Researcher: A helix-borne arginine stands beside a hydrophobic patch and a run of acidic residues on our target, a MarR family transcriptional regulator. The binder is a nanobody, numbered sequentially rather than by an antibody scheme.

Target: MDHDGDRSGTDGDADGDPFEADDDRVALGLALLARLEHDSLSLADAVDRIETVTSDPTITRTILDEAELRGIIDRDDGIVRPKSRQYVRFGQDIVTKEGEFSCRRCGSGLSTGYFIDLEAGELGPFGSSCIRKVTGRDG

Starting binder: EVQLVESGGGLVQAGGSLGLSCSASGLTDKFNILGWYRQAPGKQREFVARISTSGYTRYADTVKGRFTISRDNAKNTVYLQMNSLKPEDTAVYYCSSSSFGSGTYWGQGTLVTVSS

Predicted complex (target, then binder):
Amino acid sequence: MDHDGDRSGTDGDADGDPFEADDDRVALGLALLARLEHDSLSLADAVDRIETVTSDPTITRTILDEAELRGIIDRDDGIVRPKSRQYVRFGQDIVTKEGEFSCRRCGSGLSTGYFIDLEAGELGPFGSSCIRKVTGRDG
Amino acid sequence: EVQLVESGGGLVQAGGSLGLSCSASGLTDKFNILGWYRQAPGKQREFVARISTSGYTRYADTVKGRFTISRDNAKNTVYLQMNSLKPEDTAVYYCSSSSFGSGTYWGQGTLVTVSS
């Protein structure tokens, strides 16, 4: 189940390890969906944002199902509606780093990466336009 | 029912160290976020530190490099090691627990007094 293999900063001890690597991706996806500014998204656009967390369609479905169960989103007729209204605060929740990056959303090369500091982990890098699309900050 | 019980508060000299702990019971959500907030007299409650189940941490700028949050998932216990304490760290420290889609639970708080 662990297709992407990204485990940075999230491995548990061997001592009764109930937290799976896929759980890191689910937690990060839930944290993202809890912070979106969109009034609504098509299902395709919601999947586009979740694909910045994971490329695994099984984990994507788990994120959507868990978010709906928890009231983080509603789903109705292919429309996803974020419910939390605790939007990403661009002054406080965005970390900028200089380097050589590929945007998590579009794959474009970047010299400046924008990262979202979510409760469950850091998500990124993004270019400046992609981070606005992902968070629902129109621009 | 989530219940949070803090311990370890007390009086300490400036420059000293103090460790807080918080025992959490009733945590059923494996995606919970445990944390510490504090409230000084006449001020609003402010964020200090938080930690996810997987160990991802964040700190308020005013405590970075001095405070360390950790958790023991088997014991459902979160800790705050406070070093290089300053009088401005004097506050009631509250343990918190939140989950995505739920409200935040709070402990009753433990008083930390840092004398100059």

Modeller: All structures and binding effects here are computed, not measured.

Researcher: The binder's Arg50, in CDR2, rests against target Glu119. Does R50T hurt binding?

Modeller: No, it is predicted to help, and this design becomes the incumbent. Thr50 makes no lasting target contact, but binder Arg58 now packs against target Asp117 and Glu119. A small polar residue may give Arg58 room to settle.

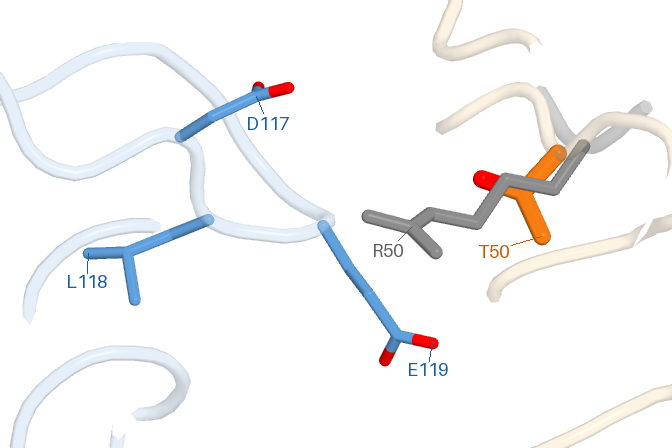
R50T near target Asp117 and Glu119, with the old side chain gray, the new one orange and target residues blue. Only one of the repeated predictions is pictured each time, with dashes for its possible hydrogen bonds; the description keeps to bonds found in a majority of the models.

Researcher: Binder Ile33, in CDR1, also lies against target Glu119. Is I33R favourable or unfavourable?

Modeller: Strongly unfavourable in the prediction, with no reliable bound arrangement. Despite its complementary charge, arginine may be too long for this spot.

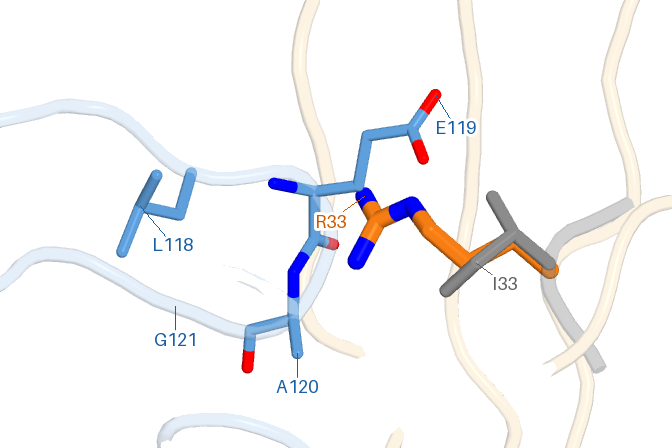
I33R overlaid on the incumbent's pose, near target Glu119 and Ala120.

Researcher: Binder Phe31, in CDR1, covers target Asp23, Val26, Ala27 and Leu30. How does F31R affect the bound state?

Modeller: It is predicted to be greatly destabilised, leaving the binder's placement uncertain. This largely hydrophobic helix face probably suits a ring better than a charge.

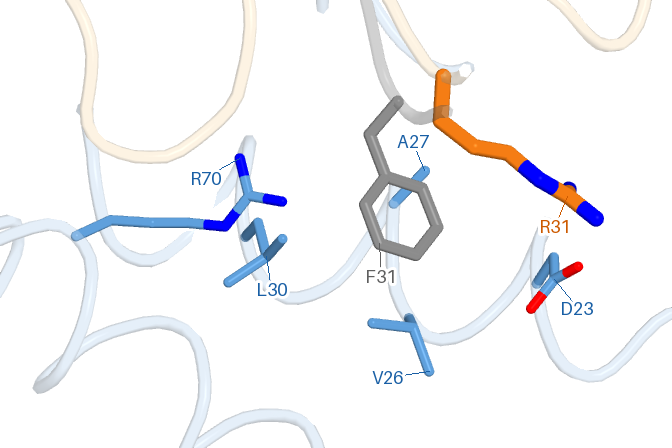
F31R overlaid on the incumbent's pose, near target Asp23, Val26, Ala27 and Leu30.

Researcher: Binder Lys30, in CDR1, packs against target Asp23 and forms a salt bridge with it. What does K30F do to complex formation?

Modeller: It is predicted to be heavily disfavoured, and no convincing complex emerges. Phenylalanine cannot pair with the carboxylate, which may explain the loss.

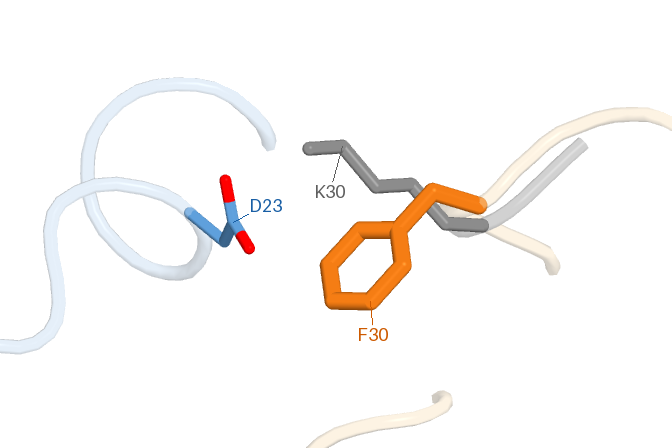
K30F overlaid on the incumbent's pose, beside target Asp23.

Researcher: Binder Asp29, in CDR1, forms a salt bridge with target Arg70. Does D29T hurt binding?

Modeller: Yes, predicted binding suffers badly, with no dependable docking. Neutral threonine presumably cannot replace aspartate as the arginine's partner.

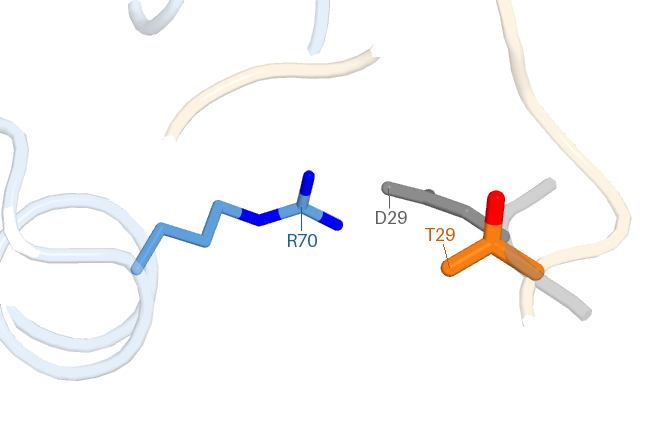
D29T overlaid on the incumbent's pose, beside target Arg70.

Researcher: Binder Arg58, in CDR2, forms salt bridges with target Asp93 and Asp117 and packs against Asp117 and Glu119, close to the like-charged Arg89. Is R58H favourable?

Modeller: It is predicted to be very unfavourable, and the pose is unresolved. Shorter and mostly neutral, histidine probably cannot span those acids.

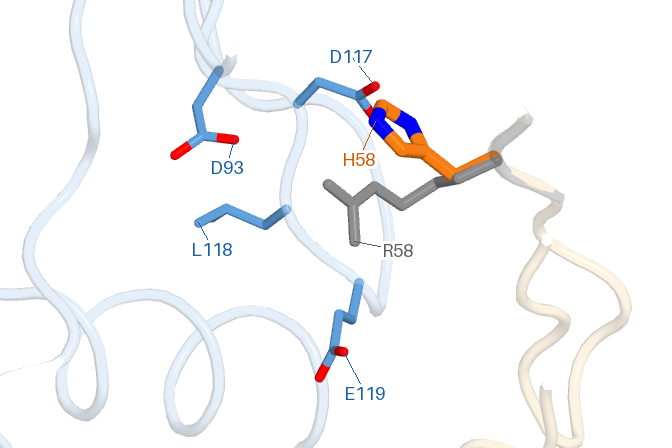
R58H overlaid on the incumbent's pose, near target Asp93, Asp117 and Glu119.

Researcher: Back at binder Asp29, paired with target Arg70, how would you characterise D29E?

Modeller: The modelled bound state is severely destabilised, with no trustworthy pose. The charge is retained, so aspartate's shorter reach or its fit within the loop seems to matter too.

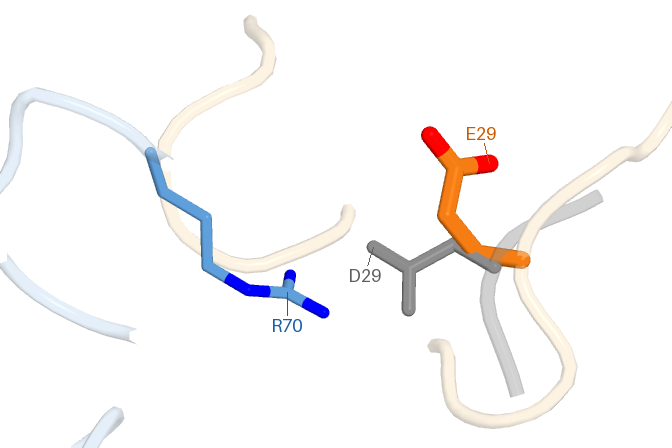
D29E overlaid on the incumbent's pose, beside target Arg70.

Researcher: F31E replaces the binder's ring on the target helix from Asp23 to Leu30. What is the outlook for complex formation?

Modeller: It is predicted to be strongly disfavoured, without a clear binding mode. Glutamate likely gives up hydrophobic packing while bringing a negative charge near target Asp23.

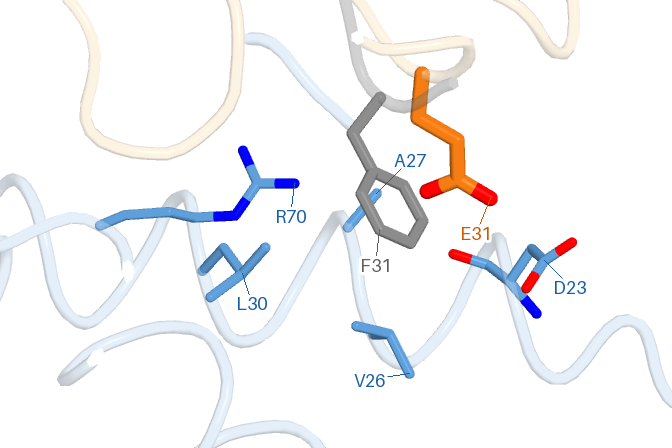
F31E overlaid on the incumbent's pose, near target Asp23, Val26, Ala27 and Leu30.

Researcher: Binder Thr50 has no stable contact with the target. Does T50V hurt binding?

Modeller: Yes, the predicted damage is large, and the binder finds no assured position. Valine is about threonine's size, so the hydroxyl may matter, but the contacts do not explain this.

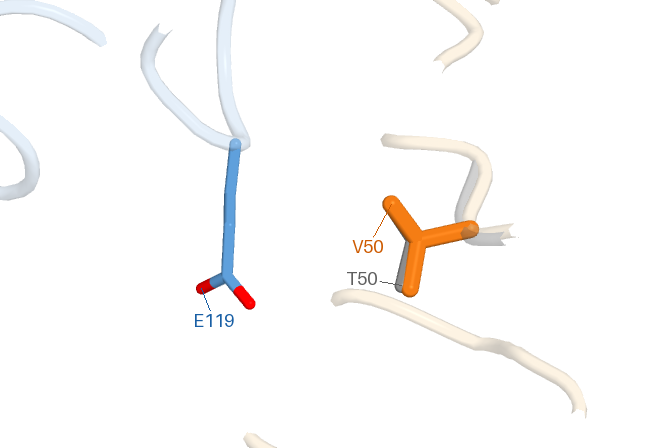
T50V overlaid on the incumbent's pose, near target Glu119.

Researcher: Binder Ser99, in CDR3, only grazes target Arg70. Is S99K favourable or unfavourable?

Modeller: Unfavourable, according to the prediction. Lys99 finds no steady partner, and binder Arg58 loses its packing against target Asp117. Repulsion from Arg70 could contribute, though it does not readily explain that distant change.

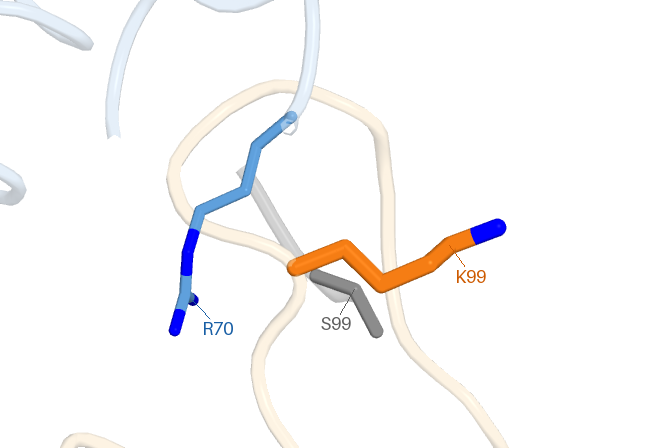
S99K beside target Arg70.

Researcher: Binder Phe31 still lies across target Asp23, Val26, Ala27 and Leu30. How does F31Y affect the bound state?

Modeller: It is predicted to be stabilised, so F31Y joins R50T in the incumbent. Tyr31 keeps that packing and adds a hydrogen bond to Asp23. The ring apparently serves the hydrophobic surface while the hydroxyl suits its acidic edge.

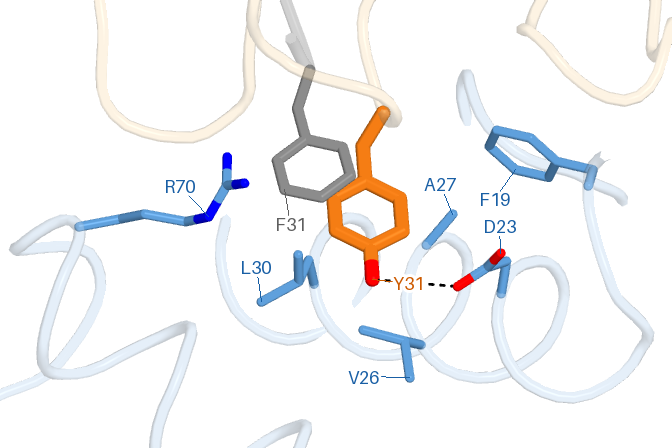
F31Y near target Asp23, Val26, Ala27 and Leu30.

Researcher: Binder Phe100, in CDR3, sits against target Leu30, Ala31 and Glu119, with a backbone hydrogen bond to Arg70. What does F100T do to complex formation?

Modeller: It is predicted to be sharply disfavoured, with no credible pose. Threonine could in principle keep the backbone bond, so losing the large hydrophobic ring is the likelier cause.

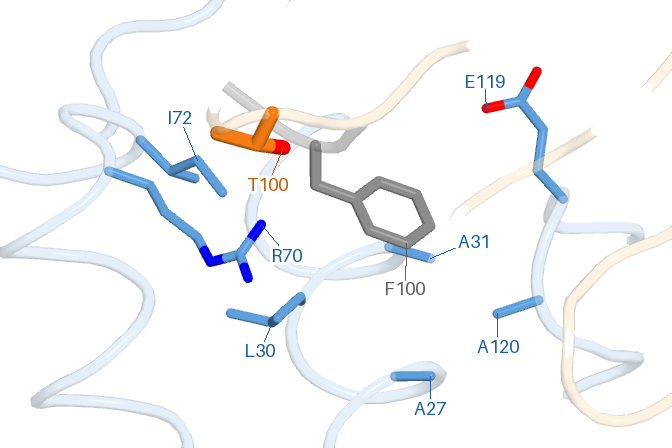
F100T overlaid on the incumbent's pose, near target Leu30, Ala31, Arg70 and Glu119.

Researcher: Binder Arg58 now forms salt bridges with target Glu119 as well as Asp93 and Asp117. Does R58G hurt binding?

Modeller: Yes, it is expected to hurt greatly, and the docking becomes uncertain. Removing the side chain ends any repulsion from target Arg89, but the lost salt bridges and packing probably count for much more.

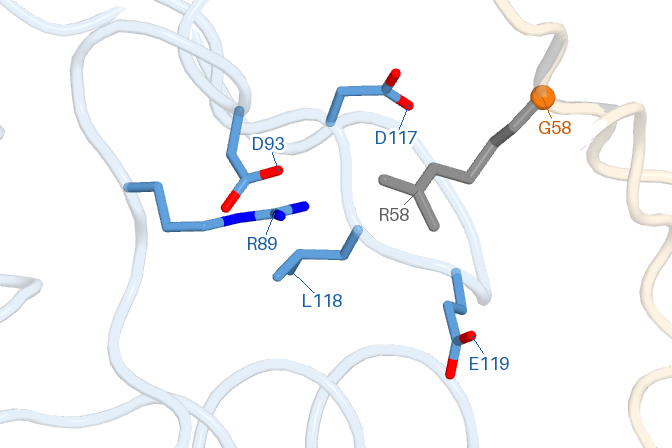
R58G overlaid on the incumbent's pose, near target Arg89, Asp93, Asp117 and Glu119.

Researcher: Binder Ser52, in CDR2, just brushes target Glu119 and Ala120. Is S52L favourable?

Modeller: It is predicted to be highly unfavourable, with no settled arrangement. Light contact need not mean spare room, and leucine may crowd this target loop.

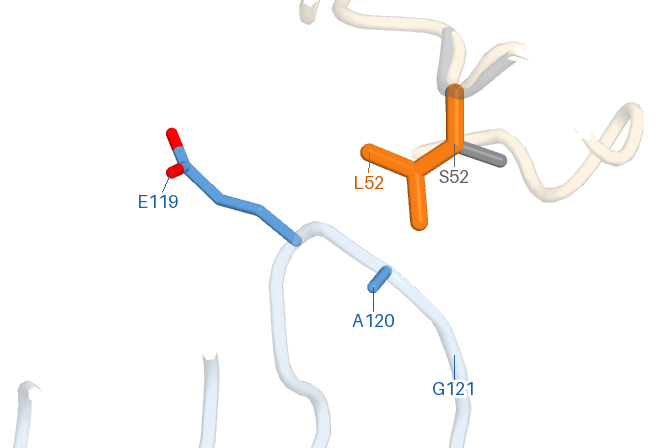
S52L overlaid on the incumbent's pose, near target Glu119 and Ala120.

Researcher: Binder Lys30 retains its packing and salt bridge with target Asp23. How would you characterise K30R?

Modeller: The predicted bound state is about as stable as before, so the incumbent keeps lysine. Arg30 loses the packing but preserves the salt bridge, suggesting that positive charge is what counts.

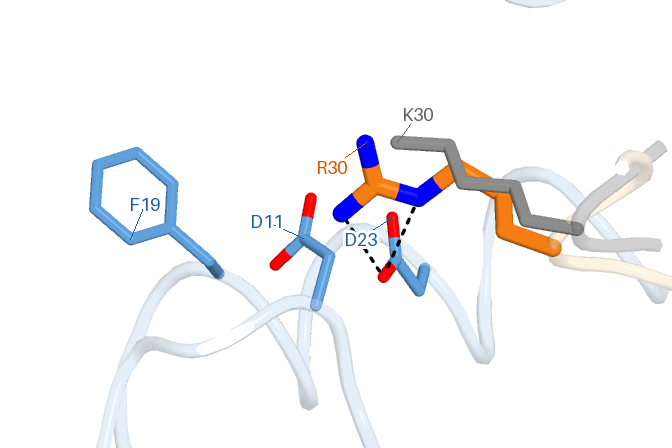
K30R near target Phe19 and Asp23.

Researcher: With Tyr31 in the binder, Arg58 engages target Asp93, Asp117 and Glu119. What does R58H do to complex formation in this background?

Modeller: It is again predicted to be strongly disfavoured, with no reliable placement. The gain in CDR1 apparently cannot make up for arginine's reach and charge.

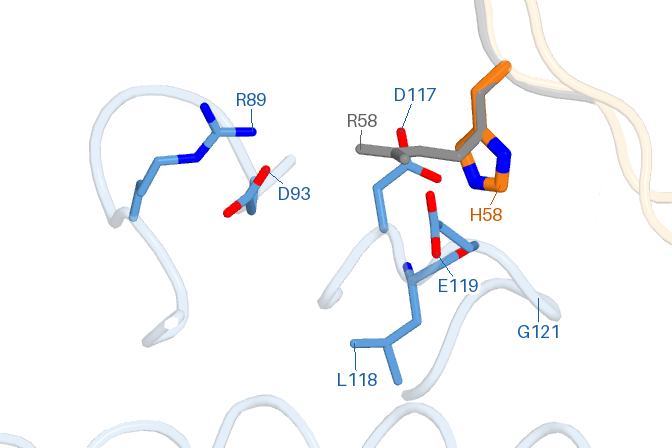
R58H overlaid on the incumbent's pose, near target Arg89, Asp93, Asp117 and Glu119.

Researcher: Binder Ser54, in CDR2, hydrogen-bonds to target Asp24 in the incumbent. Does S54I hurt binding?

Modeller: Yes, predicted binding weakens. Ile54 packs against Asp24 but loses the hydrogen bond, probably a poor exchange beside a carboxylate.

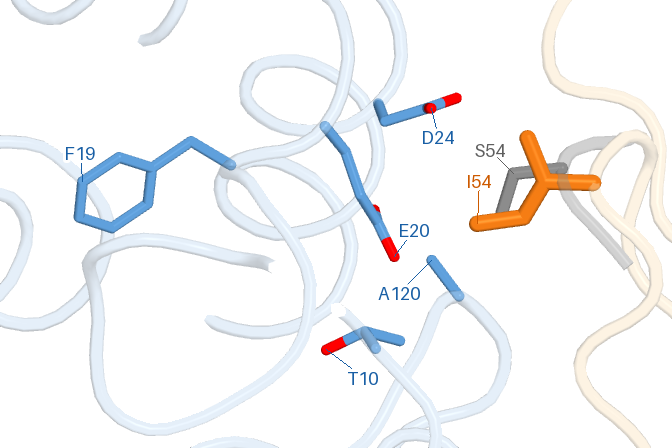
S54I near target Phe19 and Asp24.

Researcher: Which design comes out best overall?

Modeller: The one carrying F31Y/R50T. It is predicted to bind far better than the start, although confidence in its interface is only moderate.

Final binder: EVQLVESGGGLVQAGGSLGLSCSASGLTDKYNILGWYRQAPGKQREFVATISTSGYTRYADTVKGRFTISRDNAKNTVYLQMNSLKPEDTAVYYCSSSSFGSGTYWGQGTLVTVSS

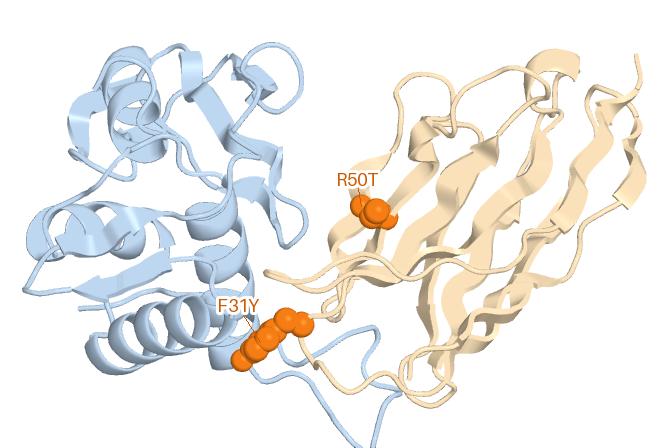
The final complex, with the target pale blue, the binder pale orange and the side chains changed by F31Y/R50T as orange spheres.

Researcher: What does this target want from a binder?

Modeller: The predictions favour aromatic rings over the target helix bearing Leu30, namely binder Tyr31, which also hydrogen-bonds to target Asp23, and binder Phe100. Around them, they favour matched charges: binder Asp29 for target Arg70, lysine or arginine at binder position 30 for target Asp23, and binder Arg58 for target Asp93, Asp117 and Glu119.

They also prefer the binder's Ile33 and its small, hydroxyl-bearing Thr50, Ser52, Ser54 and Ser99 to the alternatives tried. Binder Thr53 on target Phe19, and binder Tyr56 on target Asp117 and Ala120 to Glu122, complete the modelled interface but are untested.

The predictions argue against replacing the rings with charged or small residues, removing salt bridges, or adding bulk where contact is light. Even the conservative D29E and T50V fare badly in the models, so similar chemistry alone is no guarantee of fit.